Engineer: The target is a DUF2493 domain-containing protein from Bacteroidota: MINKVIIAGGRDFNDYELLNKEASLFLSEIENGDAVQIVSGGAKGVDSMGERFAEENSLDVIVFPADWTKYGRAAGPKRNAQMAEYATHLLSFWDGKSRGTKSMISLAKKNKIEVKIVAI

The starting binder is an 87-residue minibinder: QPRRRLRIRPTPEMIRAARRMLRAMNEEIGINEVFYDENGNISEEMKAVYAEAVADGEDVKSEADFLDEALFEAAYYYLLELRRKNQ

Predicted complex (target, then binder):
């Protein structure tokens, strides 16, 4: 079994030190002996910093890009649904306002994966 | 990242055709829940896309029209994919 952790949030979030601290804490709380893979949506902001976190901690990363040529304007939403179906955990950085982050959290809960929300 | 928009504005007839295709699309690529919530209302994901389009200054008429156009786009790309598989 592998812990597949989405790190998600807004495109404008740029506090890597907070992300690094909270991601490290979240992974330590999972502690079940299994490997960890970071799951990214490939966007700017939190997604990019989550990929950086994985690189700096020698963790495997999988990127789910939005497929515009297949889904058009539904590409982002479909990509998020695919991530929620794939992953086991969500760590979300949410300002309480972003609709995109809210919908990612909702998808994760619908798929019954473990969710932690960091208020920012 | 580059935005990809169809150049074609769908007619009401094209939108109705896209709606009729939704069942087949959903069975193959799992798209219904991307467009609609469990109550048949516009999904939070598509509302978020609509809000971004408005914030970006796109000429979008209404949330309902935006959803219909997005559905048409998905149907159009689904048909292109079907043709690719059958070659």
């Amino acid at each position: 079994m592998i812990n597949k952790v989405i790190i998600a949030g807004g495109r404008d979030f740029n506090d890597y030190e907070l992300l690094n601290k909270e991601a490290s804490l979240f992974l330590s709380e999972i502690e079940n002996g299994d490997a960890v893979q970071i799951v990214s949506g490939g966007a700017k902001g939190v997604d990019s910093m989550g990929e950086r976190f994985a690189e700096e901690n020698s963790l495997d990363v999988i990127v789910f890009p939005a497929d515009w040529t297949k889904y058009g304007r539904a590409a982002g939403p479909k990509r998020n649904a695919q991530m929620a179906e794939y992953a086991t955990h969500l760590l979300s950085f949410w300002d309480g306002k972003s609709r995109g982050t809210k919908s990612m959290i909702s998808l994760a809960k619908k798929n019954k994966i473990e969710v932690k929300i960091v208020a920012i | 990242q580059p935005r990809r928009r169809l150049r074609i504005r769908p007619t009401p007839e094209m939108i109705r055709a896209a709606r009729r295709m939704l069942r087949a699309m959903n069975e193959e690529i799992g798209i219904n829940e991307v467009f609609y919530d469990e109550n048949g209302n516009i999904s939070e994901e598509m509302k978020a896309v609509y809000a971004e389009a408005v914030a970006d200054g796109e000429d979008v008429k209404s949330e309902a029209d935006f959803l219909d156009e997005a559905l048409f786009e998905a149907a159009y790309y689904y048909l292109l994919e079907l043709r690719r598989k059958n070659q």

Where do they meet?

Analyst: The binder covers a target loop running from W68 to R73, the adjoining helical residues A74, P77 and K78, and the target's R11 and R99. The site mixes positive charge with nonpolar patches. All structures and binding changes here are computed predictions, not measurements.

Engineer: Would E69R in the binder count as an affinity-maturing mutation?

Analyst: No, it is predicted to erode affinity. E69, on helix 4, forms a salt bridge with target R73, whereas arginine finds no steady partner. Binder E58 picks up R73 and binder R3 reaches target W68, apparently without making up the loss.

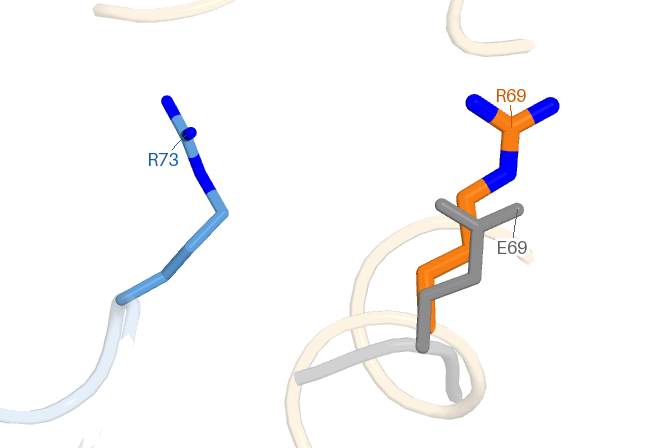
E69R beside target R73, with the old side chain gray, the new one orange and the target blue. The close-ups each come from a single predicted structure, whose polar contacts are dashed; some don't hold up in repeat predictions, and the text doesn't count them.

Engineer: Is the E45A, V49A variant worse at binding than the parent sequence?

Analyst: No, it is predicted to be better, and becomes the parent sequence. Both helix 3 positions still touch target P77, though position 45 gives up target S103 and L107. Binder D56 and E58 gain salt bridges to target R11 and R73, respectively. Smaller side chains may let the helix settle more favorably, but neither mutation can be credited alone.

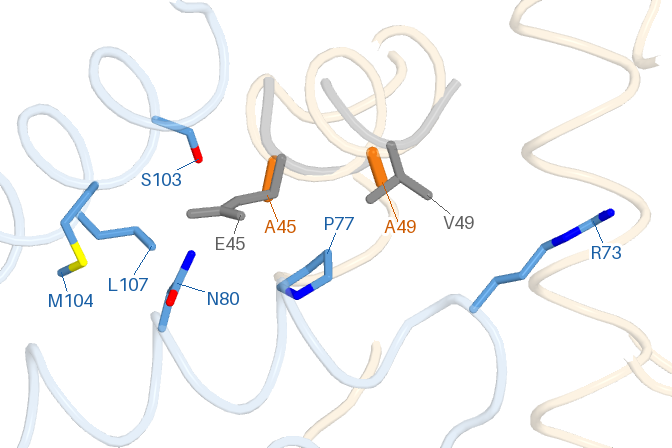
E45A and V49A with target R73, P77, S103 and L107.

Engineer: Is the interaction likely to be reinforced by E33L?

Analyst: No, it is expected to be undermined. E33, on helix 2, pairs with target K110, while uncharged leucine makes no lasting contact. Binder E38 takes over that salt bridge, seemingly an inadequate replacement.

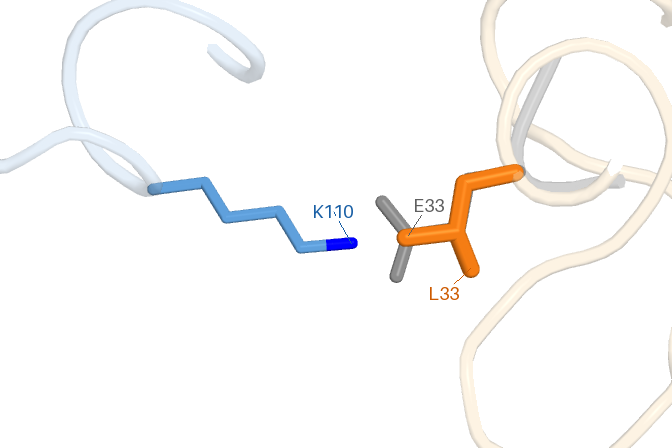
E33L near target K110.

Engineer: Do R3M and A70D strengthen the binder's hold?

Analyst: No, predicted binding gets much weaker, with no reliable placement on the target. In the parent sequence, loop residue R3 lies against target W68, near R11, and A70 on helix 4 grazes target R73. Aspartate might seem a match for that arginine, but without a trustworthy structure the cause remains open.

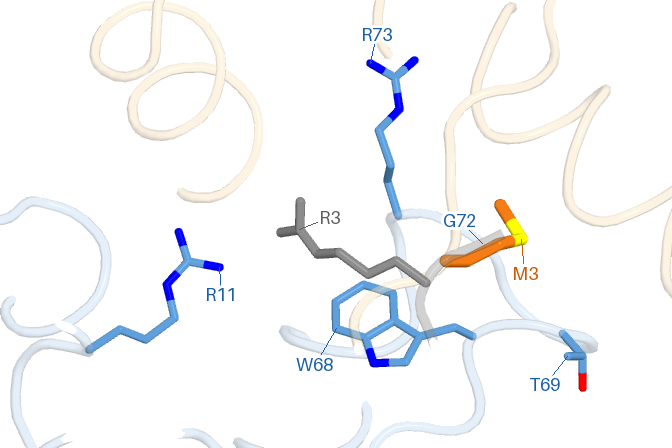
R3M with target R11, W68 and R73.

Engineer: Does E33R tend to improve or spoil binding?

Analyst: It tends to spoil it in the prediction. Reversing the charge trades the salt bridge with target K110 for one with target E85. As with leucine, losing the acidic side chain may be the cost.

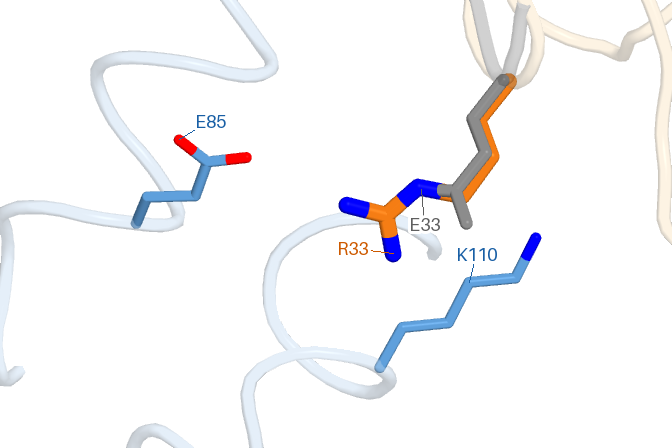
E33R with target E85 and K110.

Engineer: Would swapping the parent sequence for the A51G, V60T variant improve our hit?

Analyst: No, it is computed to be a lateral change, so the parent sequence stays. A51 on helix 3 only brushes target R99, as loop residue V60 does target R73. Neither replacement keeps a steady contact, suggesting that these contribute little.

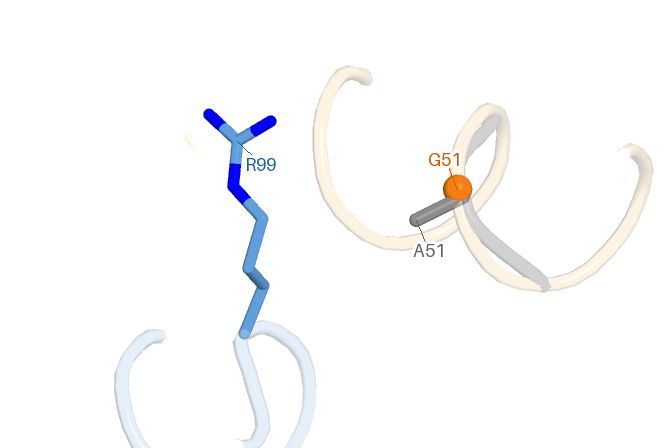
A51G near target R99.

Engineer: Would E69R mature affinity now, on top of E45A and V49A?

Analyst: Yes, predicted affinity rises, and the mutation is kept. The salt bridge to target R73 gives way to arginine lying against arginine, and binder E73 gains contact with target G72. Arginines can stack despite their like charges. Since this mutation hurts the starting design, the two alanines may position the binder to allow that packing.

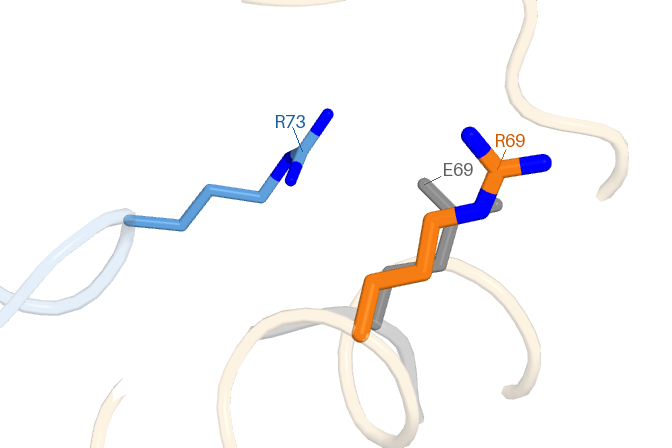
E69R beside target R73.

Engineer: Does the I29M, A49I variant bind worse than the parent sequence?

Analyst: Yes, it is predicted to be far worse. M29, on helix 1, keeps the contact with target Y71 and the backbone hydrogen bond to target K78, and adds target K70. I49 reaches target R73 as well as P77, but binder M46 loses P77 and binder I31 loses target K78. Bulk at 49 may wedge the surfaces apart, though the pair leaves that uncertain.

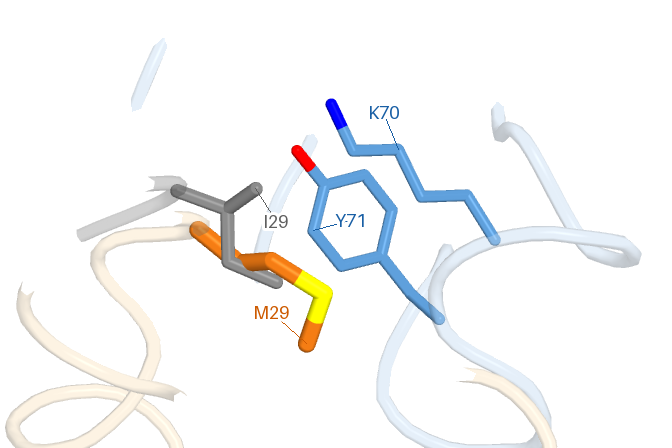
I29M with target K70 and Y71.

Engineer: Are E33D and F35L likely to reinforce the interaction?

Analyst: Yes, the modelled interaction is reinforced, and both helix 2 mutations carry forward. E33 by now hardly reaches target K110, so shortening it while keeping the charge probably costs little. L35 only skims target A74, where phenylalanine rested, and binder M46 now meets that residue. Binder I29 and A70 also gain packing on target K70 and R73, respectively. The fit may be closer, but the credit cannot be divided.

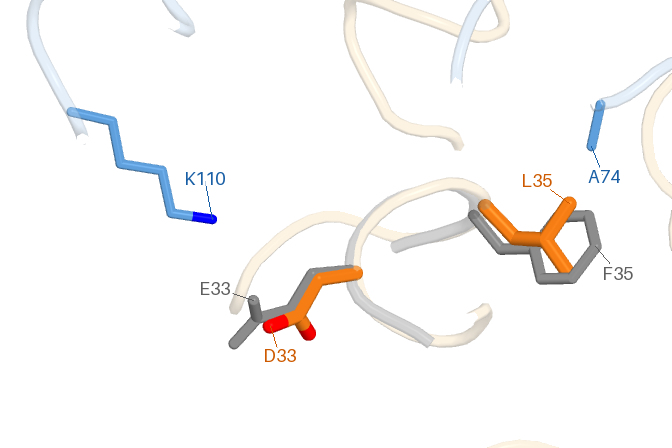
F35L and E33D with target A74 and K110.

Engineer: Does F66K strengthen the hold on the target?

Analyst: No, predicted binding weakens sharply, and no dependable bound arrangement emerges. F66, on helix 4, lies against target R73. An aromatic ring suits arginine's flat, charged group, and lysine probably replaces that support with repulsion.

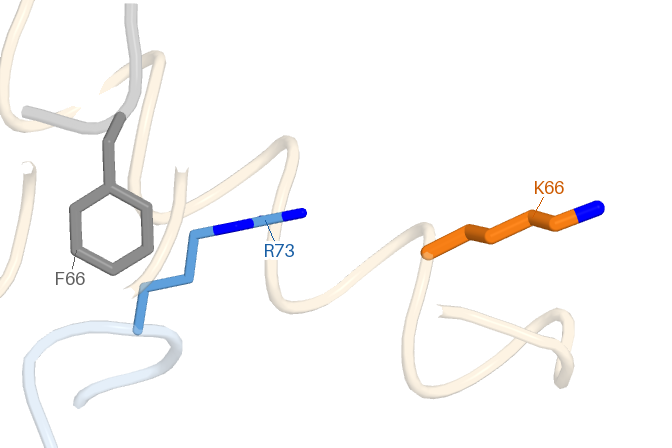
F66K near target R73, with the variant laid onto the earlier design's pose.

Engineer: Do R3K and G30A improve or spoil binding?

Analyst: They are predicted to spoil it badly, leaving the binder's position uncertain. In the parent sequence, R3 touches target W68, and loop residue G30 makes a backbone hydrogen bond to target K78. Lysine may stack less well on tryptophan, or alanine may distort a turn that needs glycine.

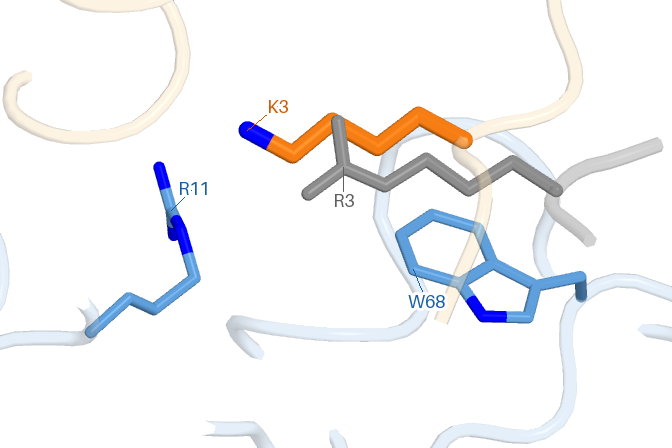
R3K with target R11 and W68.

Engineer: Would switching to the D33E, A49V variant improve our hit?

Analyst: No, it is a large predicted setback. Position 33 has no stable contact either way, and valine still touches target P77. However, binder I29 loses target K70 and Y71, and binder D56 loses target R11. This again suggests that bulk at 49 disturbs distant contacts, although D33E could contribute.

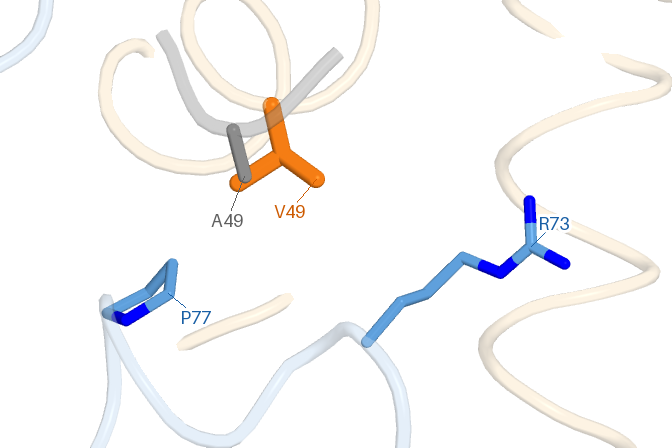
A49V with target R73 and P77.

Engineer: Would I29L with D56E be affinity-maturing?

Analyst: No, computed affinity stays flat, and neither is kept. Leucine preserves isoleucine's contacts with target K70, Y71 and K78. On helix 3, E56 loses the salt bridge to target R11, perhaps offset by a new one between binder E63 and target R99.

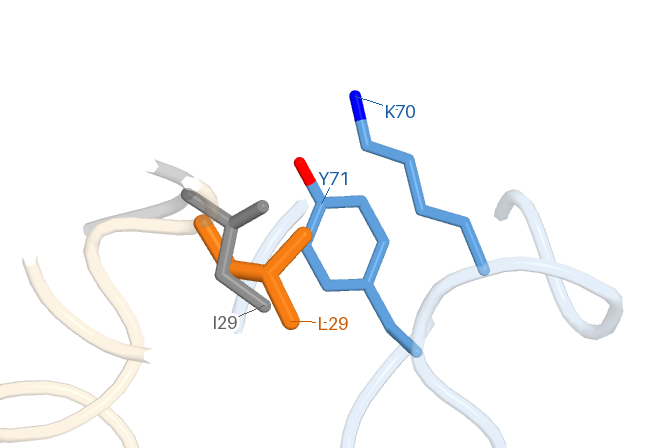
I29L with target K70 and Y71.

Engineer: Is the E73F, Y77F variant worse at binding than the parent sequence?

Analyst: Yes, much worse in the prediction, and it docks differently. Binder E73 grips target R73 through packing, a salt bridge and a hydrogen bond to its backbone, while binder Y77 rests on target T69 and K70. The two helix 4 phenylalanines instead meet target P65, with F77 also on D67. Losing the glutamate's polar anchoring is a plausible cause, but it is not isolated.

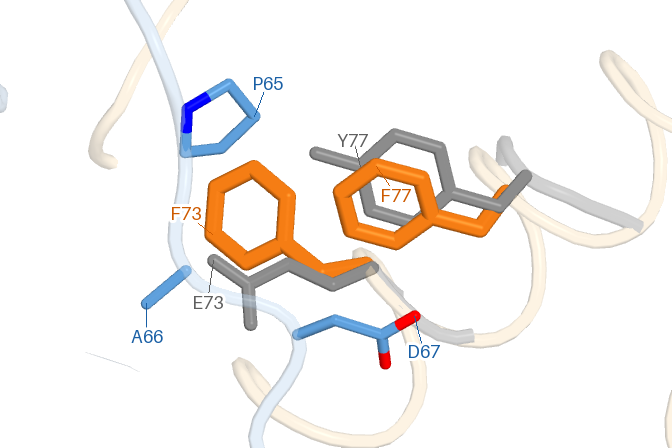
Y77F and E73F with target P65, A66 and D67, with the old binder laid onto the new pose.

Engineer: Is the interaction likely to be reinforced by I29L and A48E?

Analyst: No, it is expected to be severely undermined. E48, on helix 3, touches target G100 in addition to R99 but forms no salt bridge. L29 now scarcely reaches target Y71 and K78, and binder D56 loses target R11. Because I29L is tolerated alongside D56E, suspicion falls on crowding at 48.

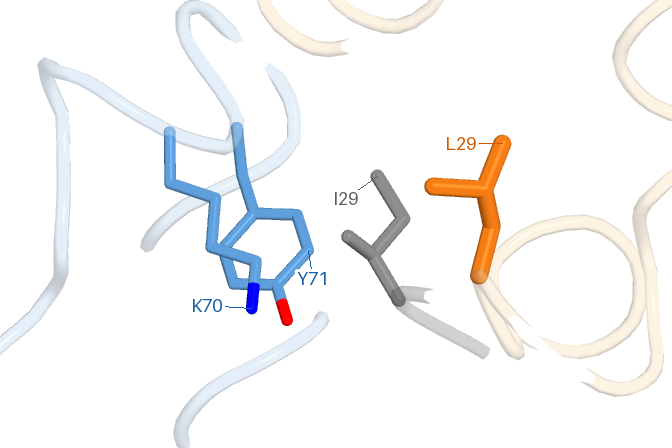
I29L beside target K70 and Y71.

Engineer: Do R3M and I31Y strengthen binding?

Analyst: No, modelled binding gets far weaker. M3 still touches target W68, and Y31 on helix 2 adds target K78 to the existing Y71 contact, while binder A70 loses target R73. These contacts do not explain so large a drop. Every variant replacing R3 fares badly, but each carries a second mutation.

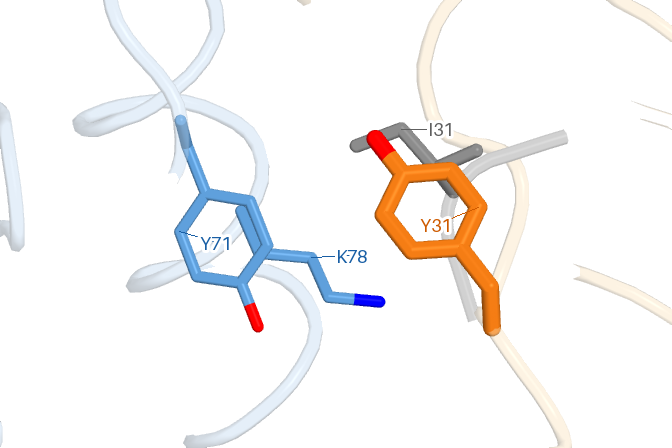
I31Y with target Y71 and K78, with the old binder laid onto the new pose.

Engineer: Which design comes out best overall?

Analyst: The one carrying E33D, F35L, E45A, A49 in place of valine, and E69R. It has a confidently modelled interface and is predicted to bind far better than the start: QPRRRLRIRPTPEMIRAARRMLRAMNEEIGINDVLYDENGNISEAMKAAYAEAVADGEDVKSEADFLDRALFEAAYYYLLELRRKNQ

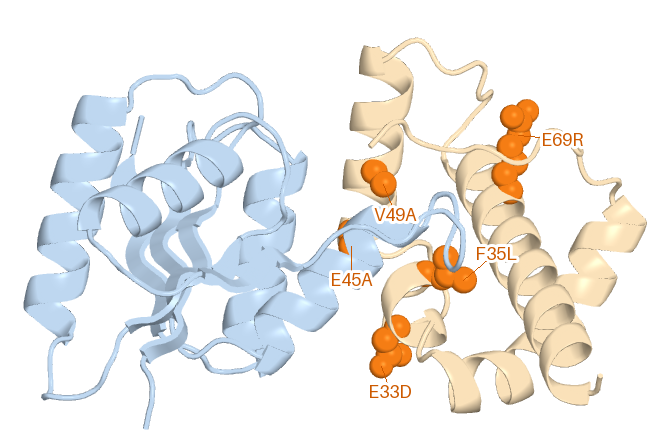
The final complex, with the target pale blue, the binder pale orange and side chains that differ from the start as orange spheres.

Engineer: What does this target want from a binder?

Analyst: The predictions favor surrounding target R73 with an aromatic ring at binder position 66 and glutamates at 58 and 73. Arginine at 69 helps once 45 and 49 are alanines. Those small residues face target P77, alongside the binder's nonpolar V34 and M46.

Around that core, they favor aliphatic side chains at binder positions 29 and 31 against target Y71, acids at 52 and 56 near target R11, and an acid at 33. Binder R3, G30 and Y77 seem worth retaining, though that evidence comes from paired mutations.

They disfavor lysine at binder position 66 and, less certainly, larger side chains at 48 or 49 and loss of the glutamate at 73. An added local contact can come with the loss of others across the interface.